# Minibinder interface with a bacterial DUF985 domain-containing protein

Target, a bacterial DUF985 domain-containing protein: MDKQAVINHLKLQRHPLEGGYFRRTYESEQDVSCIVGTRKLLTSIYYMLTDDSPIGFLHKNISDIMHYYHKGEAIKYTLVSPDGNLSEVVLGPEIENGQQLQLLVPGGYWKASSLCSGEFSLISEAVSPGFSYTDNQLATHEVIEQAYPEIKSQLNAYIK

Starting minibinder: NLLNEEVSSLREYLRNVAENPEFDRQDRLFTLEYARQIIGKFRARASEIDPEKLRRLERAYEKFKREVEAM

In silico complex, binder last:
């Protein structure tokens, strides 16, 4: 199944801010109280990087996000902890070669994703407490330079 | 400026959903709520945005909202 067939079948659209393609797949009917107010208990999306949109740009959320690899090429996650520790994790099908099928990104981490090769990589993200753009911060060069000057140069490609 | 580009991108996103008949009412309701949240963030930084671009986005949002409500 090629890139365009996946986009059409799953009804994916270009993400207006972060890059890649996505579609919201689920929102809980239950609410929970958390530090930022009331949120849905759980939300989820499909997320897809492609050769024409190969970067999920660096951003931070308040809630924990589980990522699940589904199909396509390997996808690399570049993560920055609140303390400024840079790490990389590759999701993909070659678990015998150290690729992972799942990844937890804790709330408060900066996260970027990039397509390793080929036409596409398809994953899902589950967010709890549920996703809201009011909890999301897209990186700028100024914010990252001020927060993490020692690793800024390693993040330049992922800042929009 | 990047913020102006994001405002324009959200307006195009709304148009793309509105014009695609394969998106059902539930898909459009999700889109409406996402756009509302993003517009809220843009309004908090309105002094950094071209006022005409923001006004165009707000008009597109209200048009999309009326269309979804009529479904």
């Amino acid at each position: 199944m090629d890139k365009q067939a996946v986009i059409n079948h799953l009804k994916l659209q270009r993400h207006p801010l972060e890059g890649g393609y996505f579609r919201r797949t689920y929102e809980s009917e239950q609410d929970v109280s958390c530090i930022v107010g009331t949120r849905k208990l759980l939300t989820s999306i499909y997320y897809m990087l492609t050769d024409d949109s190969p970067i999920g740009f660096l951003h931070k959320n308040i809630s924990d996000i589980m990522h699940y690899y589904h199909k396509g090429e390997a996808i690399k996650y570049t993560l920055v902890s609140p303390d400024g520790n840079l790490s990389e994790v590759v999701l993909g099908p070659e678990i015998e070669n150290g690729q992972q099928l799942q990844l937890l990104v804790p709330g408060g981490y900066w996260k970027a994703s990039s397509l390793c090769s080929g036409e596409f990589s398809l994953i899902s993200e589950a967010v709890s407490p549920g996703f809201s753009y009011t909890d999301n911060q897209l990186a700028t060069h100024e914010v990252i330079e001020q927060a993490y000057p020692e690793i800024k140069s390693q993040l330049n490609a992922y800042i929009k | 400026n990047l913020l102006n580009e994001e405002v324009s991108s959200l307006r195009e996103y709304l148009r793309n959903v509105a014009e695609n008949p394969e998106f059902d009412r539930q898909d459009r309701l999700f889109t409406l709520e996402y756009a509302r949240q993003i517009i809220g963030k843009f309004r908090a930084r309105a002094s950094e945005i071209d006022p005409e671009k923001l006004r165009r986005l707000e008009r597109a949002y209200e048009k999309f909202k009326r269309e979804v409500e009529a479904m």

All structures here are computed, and each outcome comes from comparing predicted interfaces, not from measurement.

## Helix 2 beside target Y133 and L17

The first variant makes the substitution Q37Y in the starting design, the initial incumbent. Q37, on binder helix 2, rests against target S132 and hydrogen bonds to the backbone of target Y133. Relative to the incumbent, predicted binding deteriorates. The variant cannot be placed on the target with confidence, so its contacts are unknown. A rigid ring may be unable to reach the backbone as glutamine does.

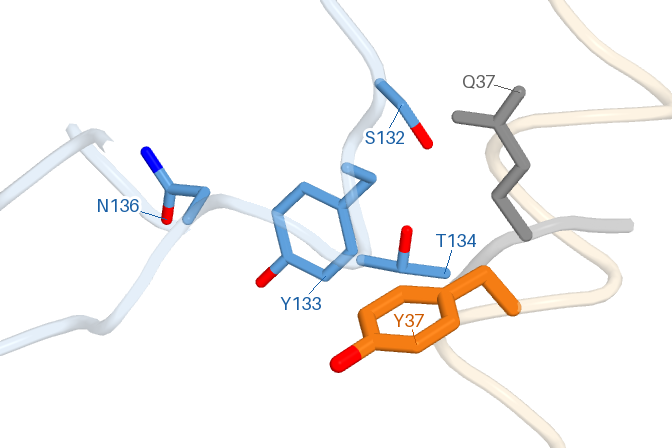
Q37Y with target S132, Y133, T134 and N136, showing the old side chain in gray, the new one in orange and target residues in blue. In every panel, a dashed line is a polar contact in that particular model; a bond that most other predictions lack is treated as absent in the text.

Q37E replaces the same glutamine, which touches target S132 and Y133, with an acid of similar shape. Predicted affinity rises, and this variant becomes the incumbent. E37 keeps both interactions and also packs against target Y133, while binder F30 gains contact with target T25. The carboxylate may be a better hydrogen bond partner for this stretch of backbone than the amide.

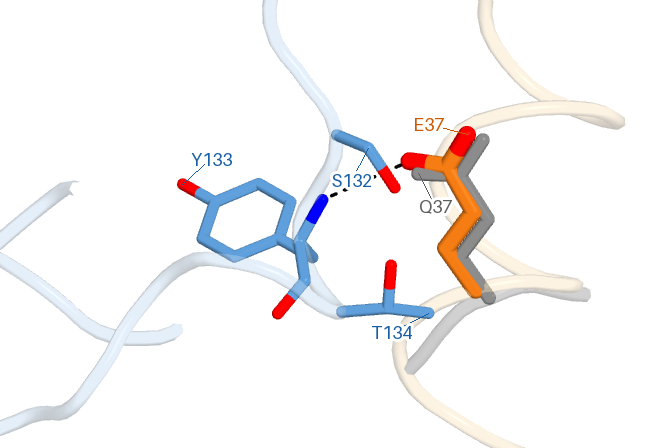
Q37E with target S132, Y133 and T134.

E37L puts a hydrophobic side chain in place of the glutamate that lies against target S132 and bonds to the target's Y133 backbone. The modelled complex is likely looser than the incumbent's, so E37 stays. Leucine touches target Y133 and T134, but its side chain cannot hydrogen bond, which probably accounts for some of the loss. The salt bridge from binder D27 to target K11 also disappears, as does the contact of binder F30 with target T25.

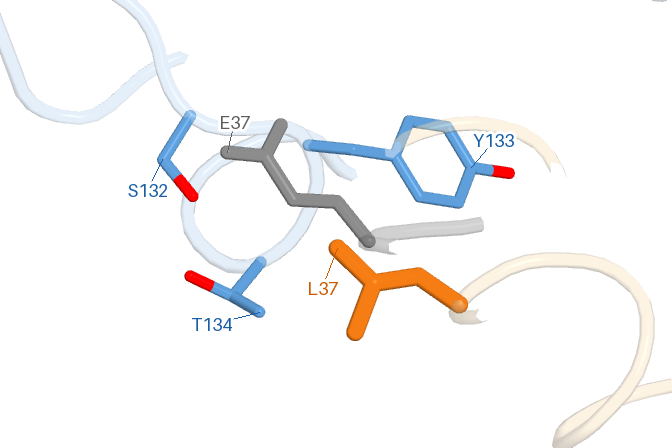
E37L with target S132, Y133 and T134.

F42Y adds a hydroxyl to a helix 2 residue that only grazes target L17. Predicted binding strength seems far lower than for the incumbent, and no reliable pose emerges. So slight a contact does not explain the drop. One possibility is that F42 supports the binder's own core, where a hydroxyl would be costly to bury.

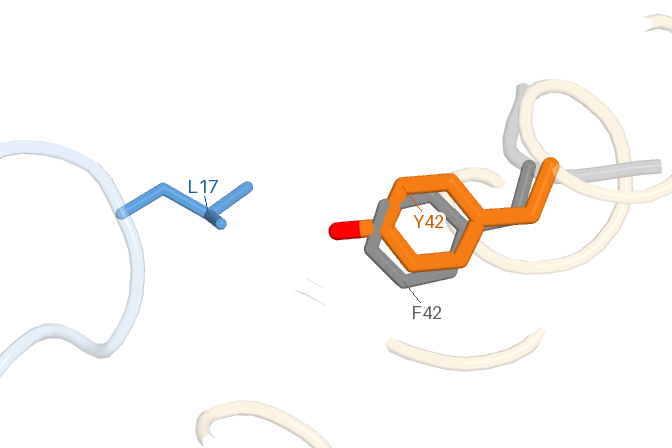
F42Y with target L17.

K41H shortens a helix 2 side chain that lies along target Y133 and hydrogen bonds to the backbone of target Y133 and N136. Computed binding deteriorates relative to the incumbent. Histidine still touches Y133 but makes neither bond, and a new hydrogen bond from binder E37 to target S132 does not compensate. Lysine's length is probably what brings a donor within reach of the backbone carbonyls.

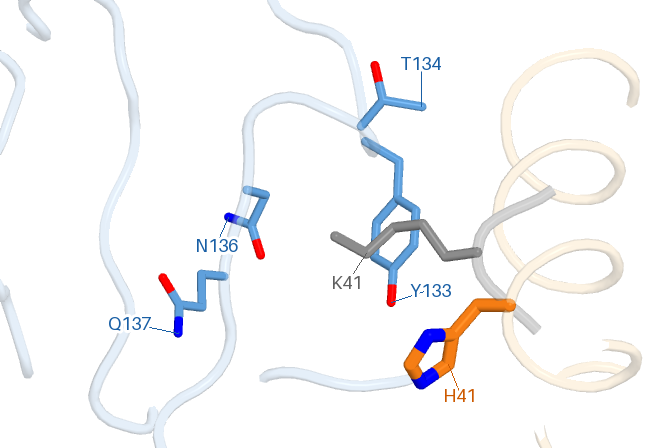
K41H with target Y133, T134, N136 and Q137.

## The binder loop and early helix 2, facing target K11 to E27

F23D places an acid in the binder's loop, where phenylalanine leans on target K11 and Q13. With this substitution, predicted affinity falls steeply. No dependable bound arrangement is found, although pairing an acid with target K11 might look attractive. The position probably needs nonpolar surface against the aliphatic parts of those two side chains, and aspartate offers very little.

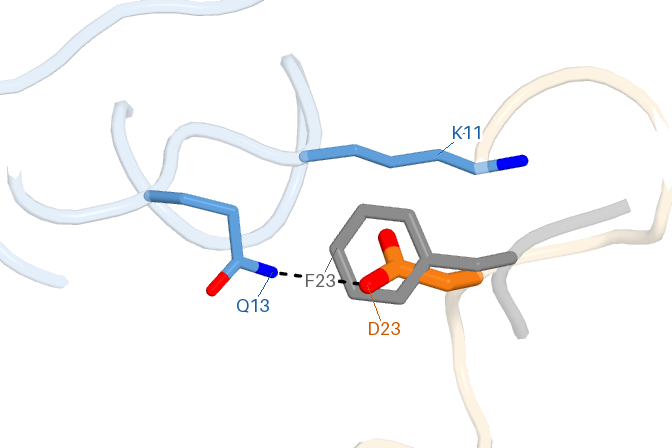
F23D with target K11 and Q13.

F30W enlarges the helix 2 ring that lies across the target strand at R24, T25 and E27. The predicted complex is likely tighter than the incumbent's, and W30 is carried forward with E37. Tryptophan retains those contacts, extends to target Y26 and hydrogen bonds to target E27. The indole seems to suit this strand because it combines a broader face with an NH donor that phenylalanine lacks.

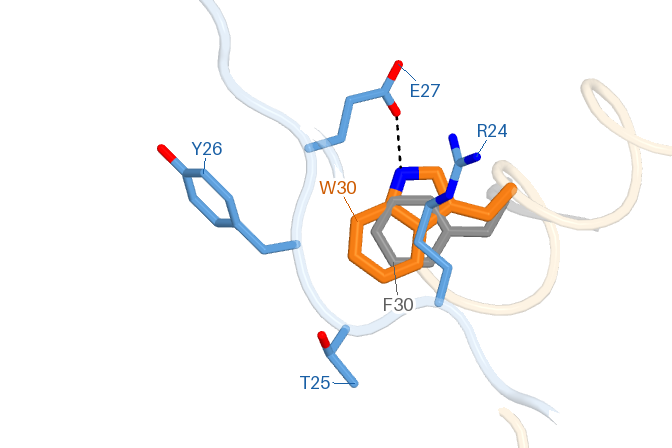
F30W with target R24, T25, Y26 and E27.

F23L exchanges the loop ring that touches target K11 and Q13 for a smaller, branched side chain. Computed binding strength seems higher than for the incumbent, which now becomes F23L+F30W+Q37E. Leucine meets the same target residues. Binder E22 gains contact with target K11, while binder D27 loses its salt bridge to that lysine and binder S9 leaves target P16. These shifts do not clearly explain the gain. Together with F23D, the result suggests that nonpolar character matters here and aromaticity is dispensable.

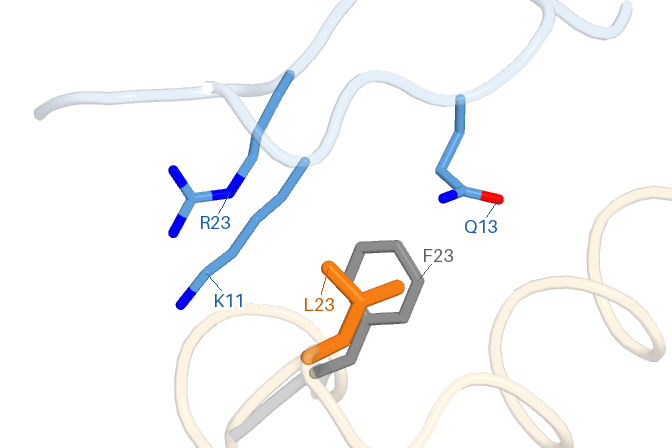
F23L with target K11, Q13 and R23.

## Both helices against the target's L17 and Y133 loops

E37Y removes a glutamate that, in the current incumbent, touches target S132 and T134 and hydrogen bonds to S132 and the target's Y133 backbone. Predicted binding deteriorates sharply. Tyrosine sits against target Y133 and T134 with neither bond. Binder W30 also loses target T25 and Y26, and binder Y34 loses target F22, so the ring may disturb the seating of helix 2. As with Q37Y and E37L, the site appears to prefer a slender polar side chain.

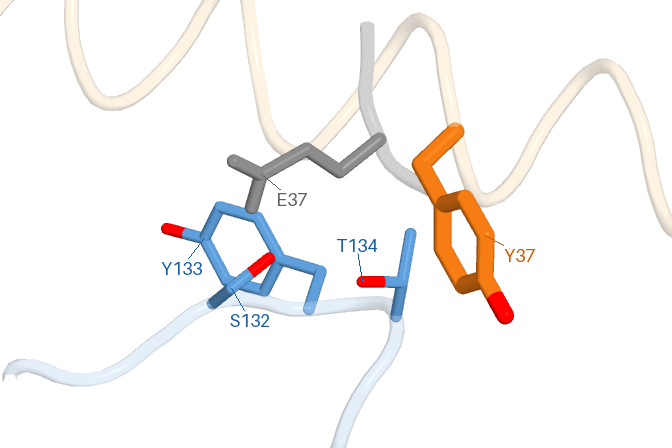
E37Y with target S132, Y133 and T134.

E6Q neutralizes a helix 1 glutamate that rests on target L17. Predicted affinity holds steady, and the incumbent keeps E6. Glutamine makes the same contact, which suggests that it depends on the methylene groups the two residues share and owes little to charge.

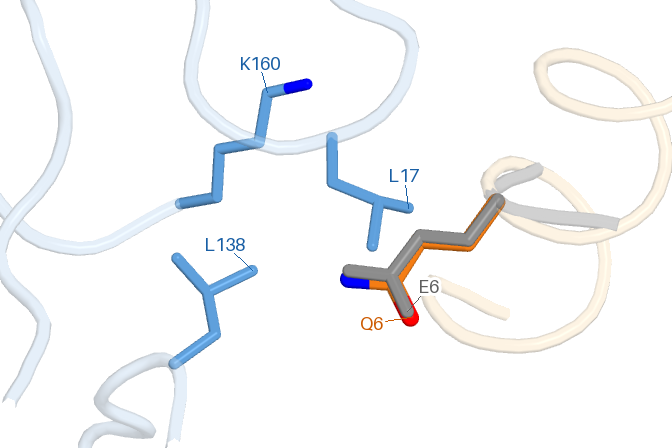
E6Q with target L17, L138 and K160.

I38F introduces a ring where the helix 2 isoleucine meets target L17 and Y133. The modelled complex is likely looser than the incumbent's. Phenylalanine reaches both residues, but binder L10 comes away from target P16. The space seems sized for a compact side chain, and a larger one may hold part of helix 1 off the target.

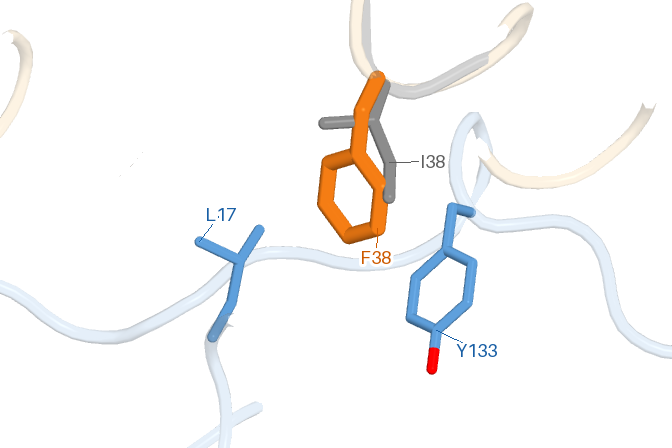
I38F with target L17 and Y133.

## The central surface around target P16, L17 and R24

W30R substitutes arginine for the indole that covers target R24 through E27 and hydrogen bonds to E27. Predicted binding strength seems far lower than for the incumbent. The binder adopts a different pose, with R30 against target P16 and close to the like charge of target R14. Arginine could in principle pair with E27, but the results with phenylalanine and tryptophan suggest that an aromatic face is what holds the binder on this strand.

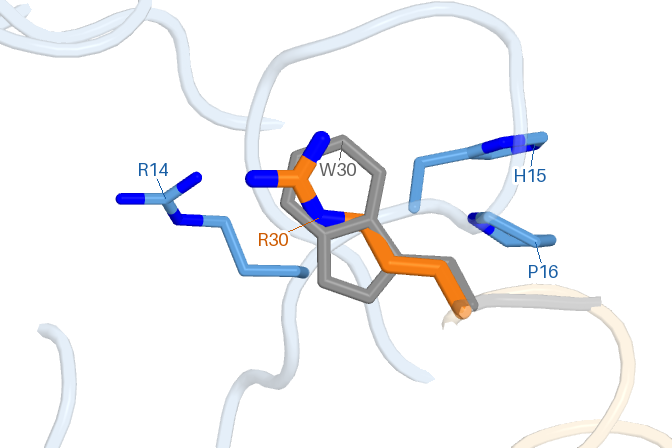
W30R with target R14, H15 and P16, with the old binder laid onto the new pose.

Y13W enlarges the helix 1 tyrosine that fits against target P16 and F22. Relative to the incumbent, computed binding deteriorates greatly. The binder docks differently, and W13 touches target P16, L17 and Y133 but no longer F22. The indole may be the wrong shape for the space tyrosine occupies, or may lack a polar group in the necessary place.

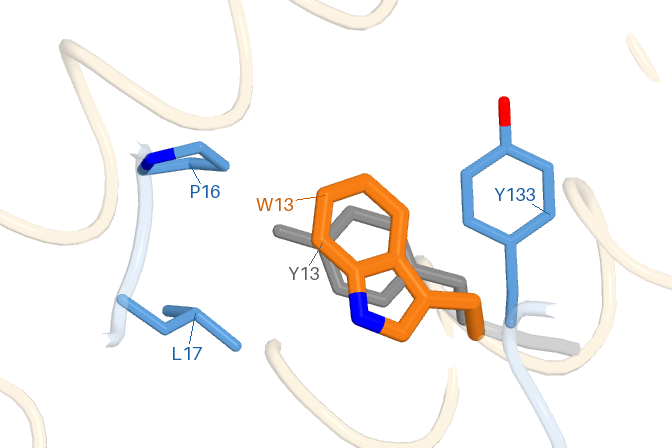
Y13W with target P16, L17 and Y133, with the old binder superposed on the new pose.

I38Y brings a ring and a hydroxyl to the isoleucine's site between target L17 and Y133. Predicted affinity falls a long way. Tyrosine keeps both neighbors, but binder L10 loses target P16, as in I38F, and binder E22 no longer packs against target K11. Bulk is again a likely cause, and a hydroxyl in a largely nonpolar site may account for the extra penalty.

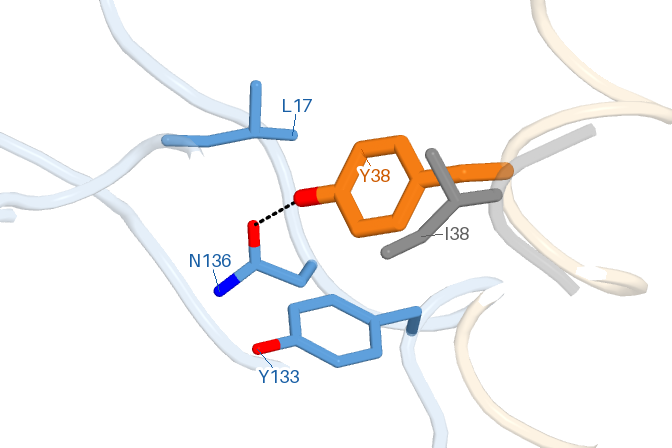
I38Y with target L17, Y133 and N136.

Y13R replaces the ring lying on target P16 and F22 with a flexible, positively charged side chain. The complex is predicted to be much looser than the incumbent's. Its pose is too uncertain for contacts to be read. Proline and phenylalanine both pair well with aromatic rings, and arginine probably cannot reproduce tyrosine's fit against them.

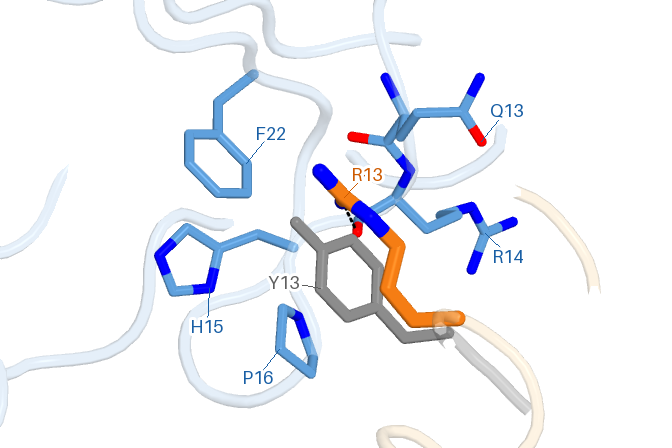
Y13R with target Q13, R14, H15, P16 and F22.

E6M makes the helix 1 residue next to target L17 hydrophobic. Expected binding strength seems level with the incumbent's, and E6 is retained. Methionine touches target L138 as well as L17, with no evident benefit. Since an acid, an amide and a thioether fare alike, this position appears tolerant.

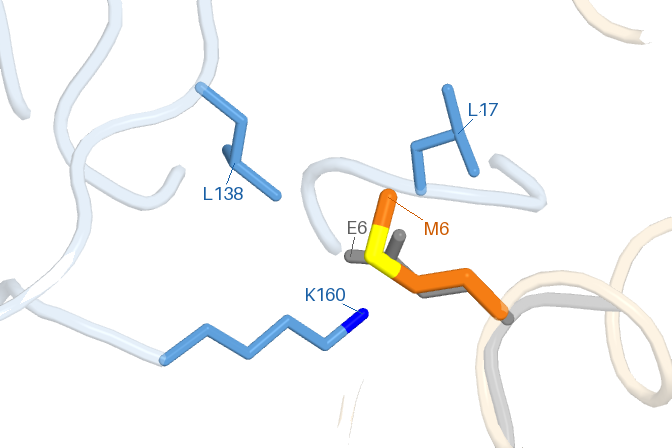
E6M with target L17, L138 and K160.

Y13F removes only the hydroxyl from the tyrosine that contacts target P16 and F22. Predicted binding deteriorates severely relative to the incumbent. The binder moves to another pose, in which F13 touches target L17 instead. The incumbent's contacts do not explain this, as they show no hydrogen bond from Y13 to the target. Alongside Y13W and Y13R, the result suggests that the pose depends on tyrosine's particular combination of ring and hydroxyl.

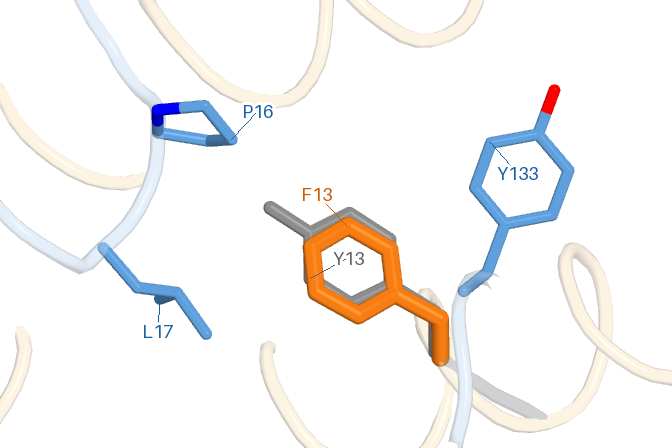
Y13F with target P16, L17 and Y133, with the old binder laid onto the new pose.

## The whole interface

The best design overall is F23L+F30W+Q37E. It is predicted to bind far better than the starting design, and its interface is modelled with confidence.

Its sequence: NLLNEEVSSLREYLRNVAENPELDRQDRLWTLEYAREIIGKFRARASEIDPEKLRRLERAYEKFKREVEAM

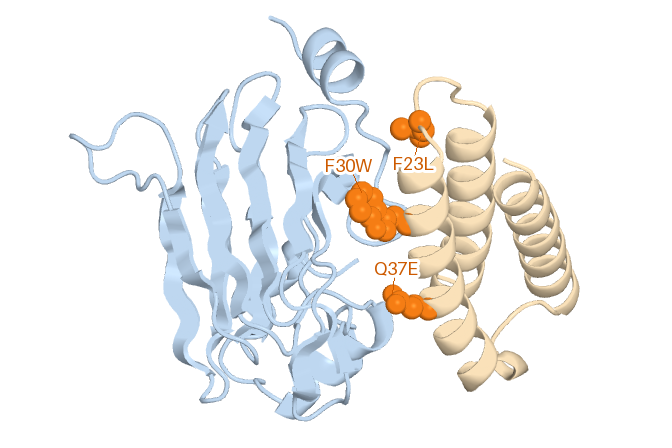
The final complex, with the target in pale blue, the binder in pale orange and the side chains of F23L+F30W+Q37E as orange spheres.

## What the target favors

The predictions favor aromatic side chains at the center of the interface: tyrosine at binder position 13 against target P16 and F22, and tryptophan at 30 across the target strand from R24 to E27. Beside them they favor aliphatic side chains, with isoleucine at 38 between target L17 and Y133 and leucine at 23 against target K11 and Q13. The target loop from S132 to N136 is best served by flexible polar residues that reach its backbone, namely glutamate at 37 and lysine at 41.

Binder Y34 contacts target F22, R24, F131 and Y133, binder D27 forms a salt bridge with target R23, and binder L2 and L10 touch target K160 and P16, respectively. None of these is varied, so their preferences remain untested. Binder position 6 accepts glutamate, glutamine or methionine about equally.

The predictions disfavor leucine or tyrosine at 37, aromatic rings at 38, histidine at 41, aspartate at 23, arginine at 30 and every replacement tried at 13. They also argue for caution with conservative substitutions, since removing a hydroxyl at 13 or adding one at 42 causes a large loss in predicted binding.